# Side-chain replacements in a nanobody against a bacterial DUF86 protein

The target is a bacterial DUF86 domain-containing protein: MLAPRDLQYLLDILISAKLALNYVSRSSWSSFVEDVQLQDSVIRRLEVIGEAERRLSERTRVSLSRIPFIMMRNRIIHEYDKIVLEVVWDTVQQDLPTLVESLEKVLPAQEPEEQSYY

The starting binder is a nanobody (VHH) of 119 residues: QLQLVESGGGLVQAGGSLRLSCTASGRPELIGWFRQGPGKEREFVALILVPGGITYYADSVKGRFTISRDNAKNTLYLQMNSLKSEDTAVYYCAAPDDDWPVISDVKYWGKGTRVTVSS

Here is the predicted structure of the unmutated complex.
Amino acid sequence: MLAPRDLQYLLDILISAKLALNYVSRSSWSSFVEDVQLQDSVIRRLEVIGEAERRLSERTRVSLSRIPFIMMRNRIIHEYDKIVLEVVWDTVQQDLPTLVESLEKVLPAQEPEEQSYY
Amino acid sequence: QLQLVESGGGLVQAGGSLRLSCTASGRPELIGWFRQGPGKEREFVALILVPGGITYYADSVKGRFTISRDNAKNTLYLQMNSLKSEDTAVYYCAAPDDDWPVISDVKYWGKGTRVTVSS
Repeated sequence: MLAPRDLQYLLDILISAKLALNYVSRSSWSSFVEDVQLQDSVIRRLEVIGEAERRLSERTRVSLSRIPFIMMRNRIIHEYDKIVLEVVWDTVQQDLPTLVESLEKVLPAQEPEEQSYY
Repeated sequence: QLQLVESGGGLVQAGGSLRLSCTASGRPELIGWFRQGPGKEREFVALILVPGGITYYADSVKGRFTISRDNAKNTLYLQMNSLKSEDTAVYYCAAPDDDWPVISDVKYWGKGTRVTVSS
């Protein structure tokens, strides 16, 4: 099914997307633009997503062509030393939820979260 | 600098169970288990994303292994059930750098704990 290295890259994409969503879950646009540390944390997650997407094998990229990967938007974010905060915010708000939902359908099934403490 | 210490490895018969523990000196957001069997590459086994407690497993262990964490003790566990001979490996607790938390490029590794499954 998936090559072992591609599984790790897809997990990196999924996990970083979930982290970015979590980071801004209690933020507004106005609070986001005033919080440089939050901005840097979110941008870092998007960079991880972009790098992992680039490292996916061609075979996996073709077989998962329906996944709404964000490679093009990430490229715009980093061009010419200029970060466009509106694009960063919109990527997290508009694109990452769909990316997460799509990836969760194709990744190895995870056990329903339940108590496993003995 | 994050330190990870595994314990709980040993010899167990096929079909048996074993519980591995990993004590961490910090609180990484992403932590998990890898293993390396004889003559094989190190491979991903399971991970937990600490915010939300979300877990992921390699296909080869899904349904048999359970990763969990005790937040009060800052301890990671791997419960291994229905063990098979192919589960024989050195098991490593592992976590990425906080600055670049990716499973594909893990920075911190424990010393490993040996699990041997006999038939």

The site is largely helical. Target residues Leu11, Leu14, Ile15 and Leu19 form a hydrophobic strip, bordered by Gln8, Tyr9, Asp12 and Lys18, while a second stretch presents Arg44, Arg45, Glu47, Val48 and Glu51. The starting binder covers the strip with Leu30, Phe44, Leu47, Leu49 and Tyr56, and its loop from Asp99 to Ser104 spans both stretches.

Numbering is sequential along each chain and follows no antibody scheme. Every replacement is made in the best binder so far, called the incumbent. All structures and binding effects described here are computed, not measured.

Design 1. As long as G52K and Y56M are both included, the binder is predicted to underperform the incumbent by a wide margin. In the starting binder, Tyr56 lies against target Leu11 and Leu14 and hydrogen-bonds to Lys18, while Gly52 only grazes target Glu113. The variant cannot be placed reliably on the target, so its contacts are unknown and neither replacement can be blamed alone.

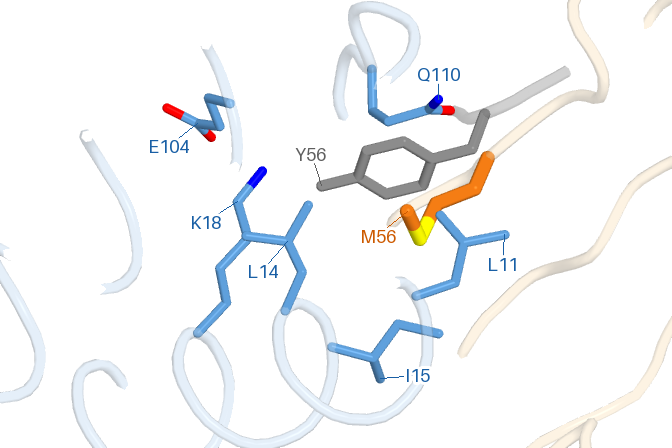
Y56M is shown with the old side chain in gray, the new in orange, and target residues including Leu11, Leu14 and Lys18 in blue. Each close-up shows one of several predicted models, with close polar atoms joined by dashes; the description keeps to bonds found in a majority of the models.

Design 2. With E29K and I54D installed, the nanobody is expected to prove an equivalent binder. Binder position 29 stays at the fringe of the interface. Asp54, replacing an isoleucine that makes little contact, forms a salt bridge with target Lys18 but also approaches target Glu104. Attraction and repulsion may cancel, and the incumbent stays.

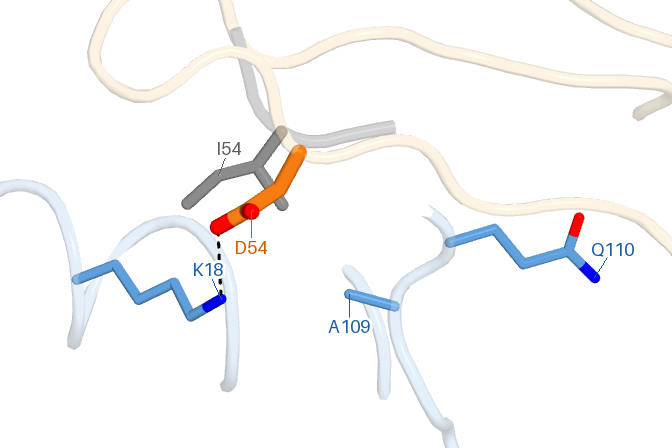
I54D is shown with target Lys18, Ala109 and Gln110.

Design 3. The G52L variant, set against the incumbent, is modelled as a stronger binder of the target. Glycine has no side chain to offer, whereas Leu52 rests against target Lys18 and Asn22. Lysine has a long hydrocarbon stem beneath its charge, and covering it plausibly adds useful packing. G52L is carried forward.

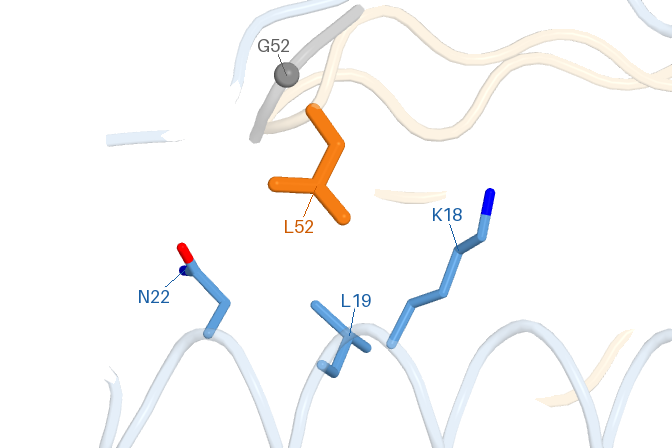
G52L is shown with target Lys18, Leu19 and Asn22.

Design 4. Predicted binding affinity following V102A turns out higher. The binder's Val102 contacts target Asp12 and Val48, and alanine keeps only the contact with Asp12. A lost contact does not itself explain a gain, but the branched valine may crowd a spot where a methyl group fits comfortably. V102A joins the incumbent.

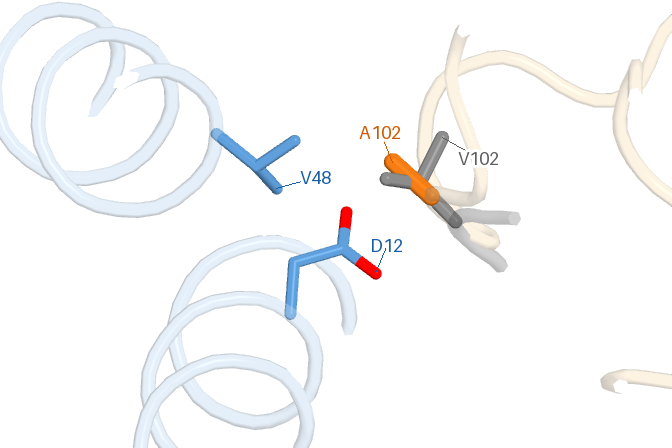
V102A is shown with target Asp12 and Val48.

Design 5. Of the two, the incumbent and the S104R variant, the better predicted binder is the incumbent. Its Ser104 hydrogen-bonds to target Asp12 through both backbone and side chain. Arginine keeps the backbone bond and adds a bond to target Gln8, but gives up the side-chain bond to Asp12 and brings positive charge near target Arg5. Both changes probably cost something, as may the loss of the bond from binder Tyr56 to target Lys18.

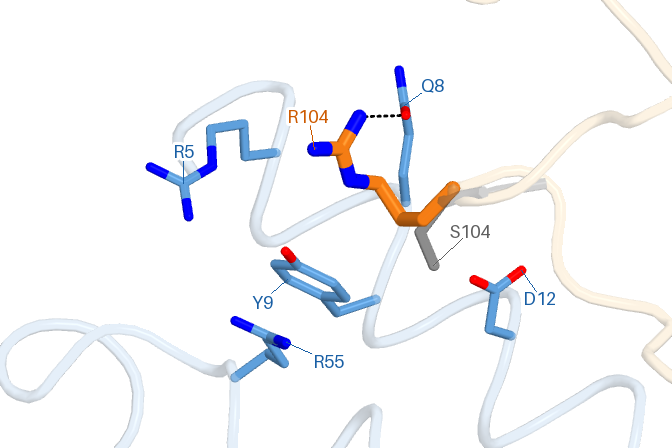
S104R is shown with target Arg5, Gln8, Tyr9 and Asp12.

Design 6. As long as A102R is included, the binder is expected to fall far short of the incumbent. Arginine touches target Asp12 as alanine does, but the binder shifts on the target and its Trp100 loses contact with target Glu51. There seems to be too little room for a long side chain, even one whose charge complements the aspartate.

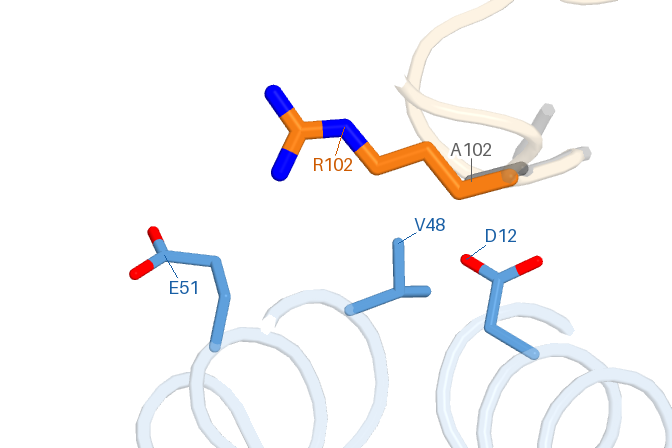
A102R is shown with target Asp12, Val48 and Glu51.

Design 7. With W100G installed, the nanobody is predicted to prove an inferior binder. The broad ring of its Trp100 lies across target Arg44, Glu47, Val48 and Glu51, whereas glycine merely brushes Arg44 and Arg45. A backbone bond from binder Asp99 to target Arg44 also gives way to one from binder Pro101 to target Arg45. The lost packing is the likely cause.

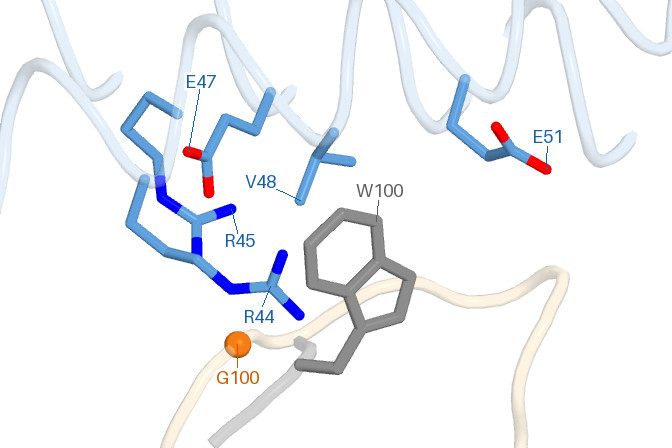
W100G is shown with target Arg44, Arg45, Glu47, Val48 and Glu51.

Design 8. The W100D variant, set against the incumbent, is computed to be a weaker binder. Aspartate forms a salt bridge with target Arg44 but abandons Glu47, Val48 and Glu51. An ion pair, which must compete with water, apparently cannot repay the loss of the surface that tryptophan covers.

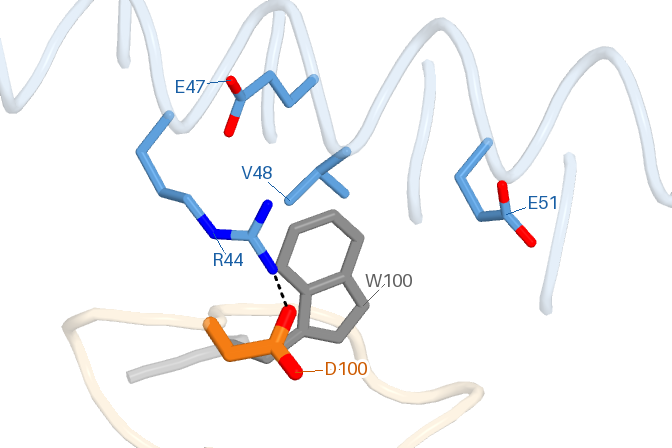
W100D is shown with target Arg44, Glu47, Val48 and Glu51.

Design 9. Predicted affinity following P51A and D99L turns out much lower. In the incumbent, Pro51 scarcely reaches target Leu19, and Asp99 has a backbone hydrogen bond to target Arg44. No dependable bound arrangement emerges for the variant. Either replacement might alter the shape of a loop, but these modest contacts do not explain so large a loss.

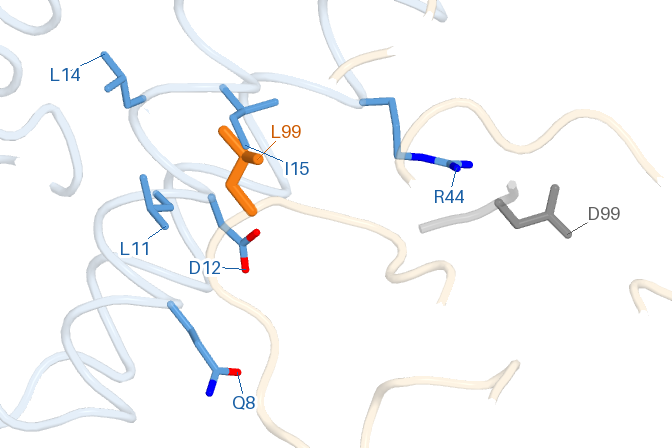
D99L is shown laid onto the incumbent's pose, with target residues including Asp12, Ile15 and Arg44.

Design 10. Between the incumbent and the variant carrying P28T and A102S, neither is predicted to be the better binder. Binder position 28 has no lasting target contact with either side chain. Ser102 hydrogen-bonds to target Asp12 where alanine simply rests against it, which suggests that small size matters more here than polarity. The incumbent keeps Pro28 and Ala102.

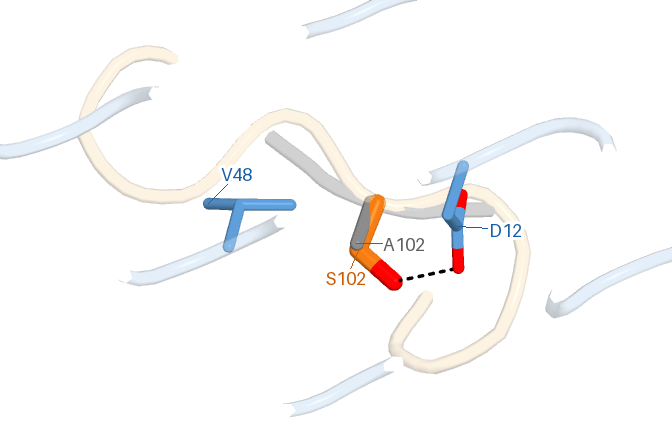
A102S is shown with target Asp12 and Val48.

Design 11. As long as W100L is included, the binder is predicted to underperform the incumbent. Leucine holds on to target Val48 but loses the tryptophan's contacts with Arg44, Glu47 and Glu51. Together with the glycine and aspartate variants, this suggests that the position needs breadth and that hydrophobicity alone is insufficient.

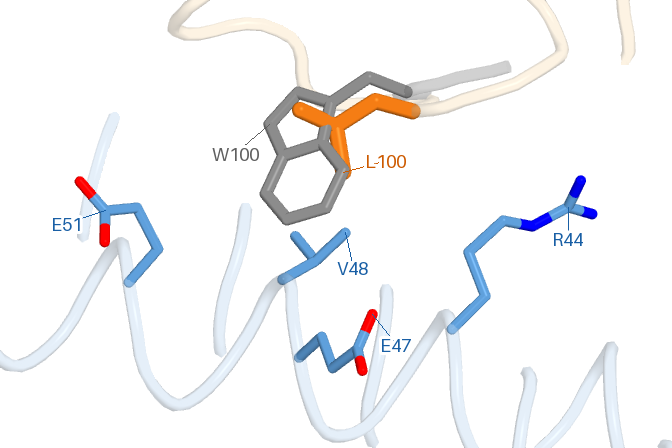
W100L is shown with target Arg44, Glu47, Val48 and Glu51.

Design 12. With S104L installed, the nanobody is expected to prove a far inferior binder. Leucine presses against target Tyr9, Asp12 and Ala52 and retains the backbone bond to Asp12, and neighbouring binder residues gain contacts. Like arginine, however, it lacks the hydroxyl that bonds to Asp12. Covering that carboxylate with hydrocarbon probably costs more than the extra packing returns.

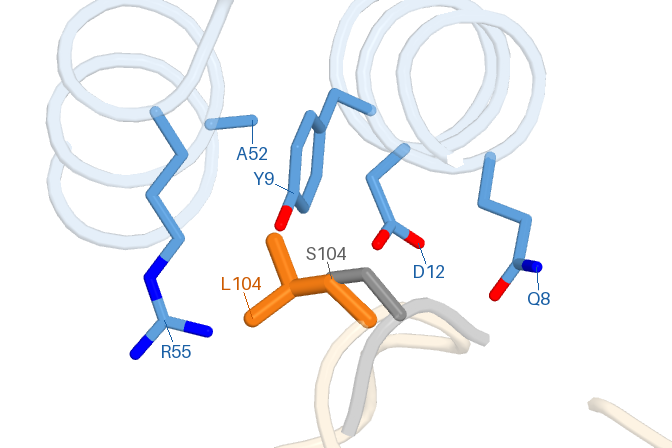
S104L is shown with target Gln8, Tyr9, Asp12 and Ala52.

Design 13. The D99N variant, set against the incumbent, is modelled as an equivalent binder. The hydrogen bond to target Arg44 is a backbone bond and survives the change from acid to amide. The negative charge appears dispensable in this setting, and the incumbent stands.

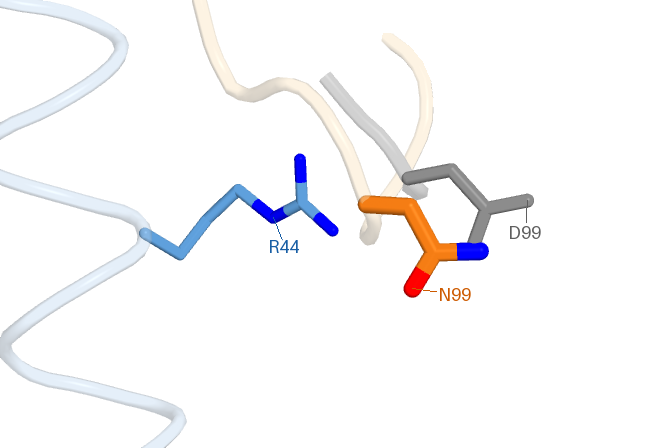
D99N is shown with target Arg44.

Design 14. Computed affinity following D99Q turns out essentially unchanged. Glutamine is both neutral and longer than aspartate, yet the backbone bond to target Arg44 persists. The position seems to tolerate some variation in length as well as charge, and Asp99 remains in the incumbent.

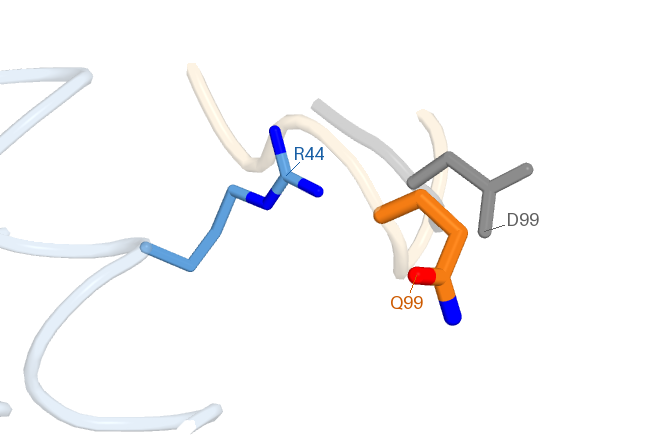
D99Q is shown with target Arg44.

Design 15. Of the two, the incumbent and the variant carrying D99S and W100L, the better predicted binder is the incumbent. Ser99 preserves the backbone bond to target Arg44, while Leu100 again keeps only target Val48 from the tryptophan's patch. Since W100L alone gives a similar outcome, it probably accounts for the loss.

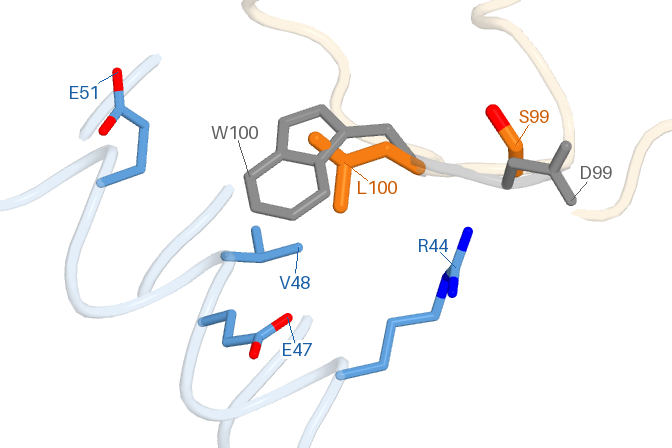
D99S and W100L are shown with target Arg44, Glu47, Val48 and Glu51.

Design 16. As long as I54D and Y56R are included, the binder is predicted to outbind the incumbent. Asp54 exchanges isoleucine's packing against target Lys18 for a salt bridge, again near target Glu104. Arg56 gives up tyrosine's contacts with target Leu14, Ile15 and Gln110 and its bond to Lys18. It still touches target Leu11, and now meets Ala109, forms a salt bridge with Glu104 and hydrogen-bonds to the backbone of Leu107. Each new residue lies near a like charge that the other pairs with, so the two may work as a network. That would fit the lack of gain when I54D accompanies E29K, although Y56R is never tested alone. Both replacements are carried forward.

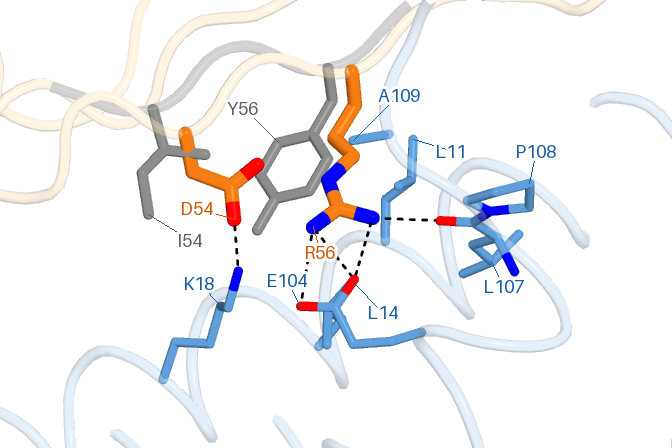
I54D and Y56R are shown with target Leu11, Lys18, Glu104, Leu107 and Ala109.

Design 17. With P101L installed, the nanobody is expected to prove a superior binder. Proline contacts target Leu19 and Arg45, and leucine only Arg45, so the benefit may be indirect. Binder Asp99 and Trp100 gain backbone bonds to target Arg45, and binder Phe34 meets target Gln8, although binder Ile103 leaves target Leu11. Removing the proline ring may let the loop settle more favourably. P101L is kept.

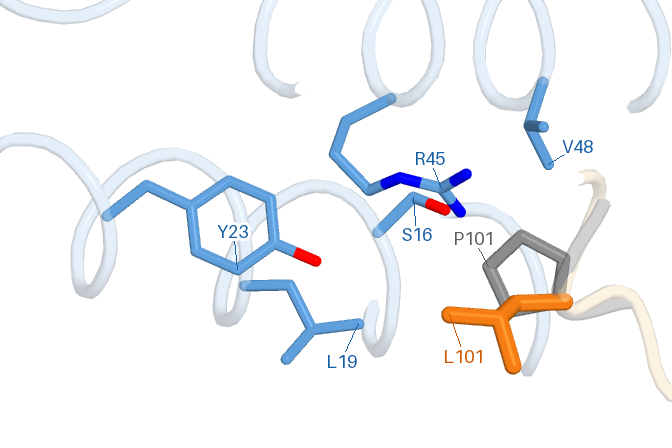
P101L is shown with target Leu19, Arg45 and Val48.

Design 18. The I103N variant, set against the incumbent, is predicted to be a far weaker binder. The incumbent's Ile103 lies against target Gln8 and makes a backbone bond to target Asp12. With asparagine, the binder's position on the target becomes uncertain. The branched hydrophobic side chain may brace the loop, but there are no reliable new contacts to confirm this.

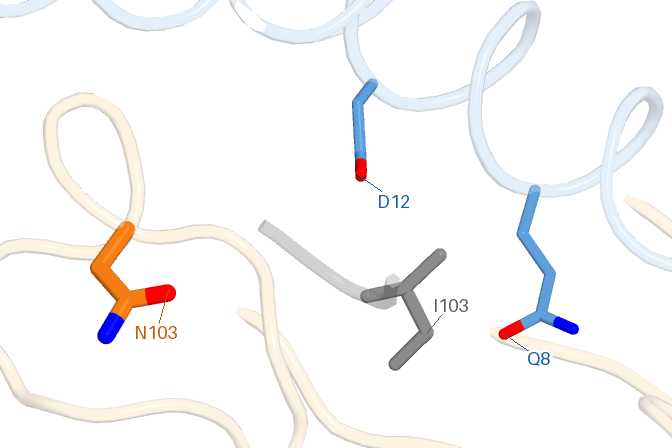
I103N is shown laid onto the incumbent's pose, with target Gln8 and Asp12.

The best of the series is design 17, which carries G52L, I54D, Y56R, P101L and V102A. Its interface is modelled with confidence, and it is predicted to bind far better than the starting nanobody.

Its sequence is: QLQLVESGGGLVQAGGSLRLSCTASGRPELIGWFRQGPGKEREFVALILVPLGDTRYADSVKGRFTISRDNAKNTLYLQMNSLKSEDTAVYYCAAPDDDWLAISDVKYWGKGTRVTVSS

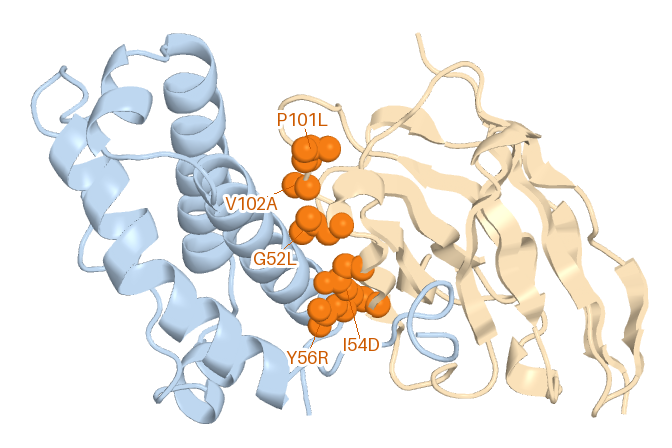
The final complex is shown with the target in pale blue, the binder in pale orange, and side chains that differ from the start as orange spheres.

The predictions favour a binder whose loop fits closely around target Asp12. That means a small residue at binder position 102 (alanine, or probably serine), hydrophobic isoleucine at 103, and serine at 104 to bond through both backbone and hydroxyl. Along the target stretch from Arg44 to Glu51, they favour a broad tryptophan at binder position 100 and leucine over proline at 101, while 99 accepts aspartate, asparagine or glutamine.

Over the target's hydrophobic strip, binder Leu30, Phe44, Leu47 and Leu49 supply nonpolar packing, though no design varies them. At the edge of the strip, the predictions favour leucine at binder position 52, with aspartate at 54 and arginine at 56 together complementing target Lys18 and Glu104. They disfavour bulk at 102 or 104, a smaller side chain at 100 and polar asparagine at 103, as well as the pairings of G52K with Y56M and P51A with D99L.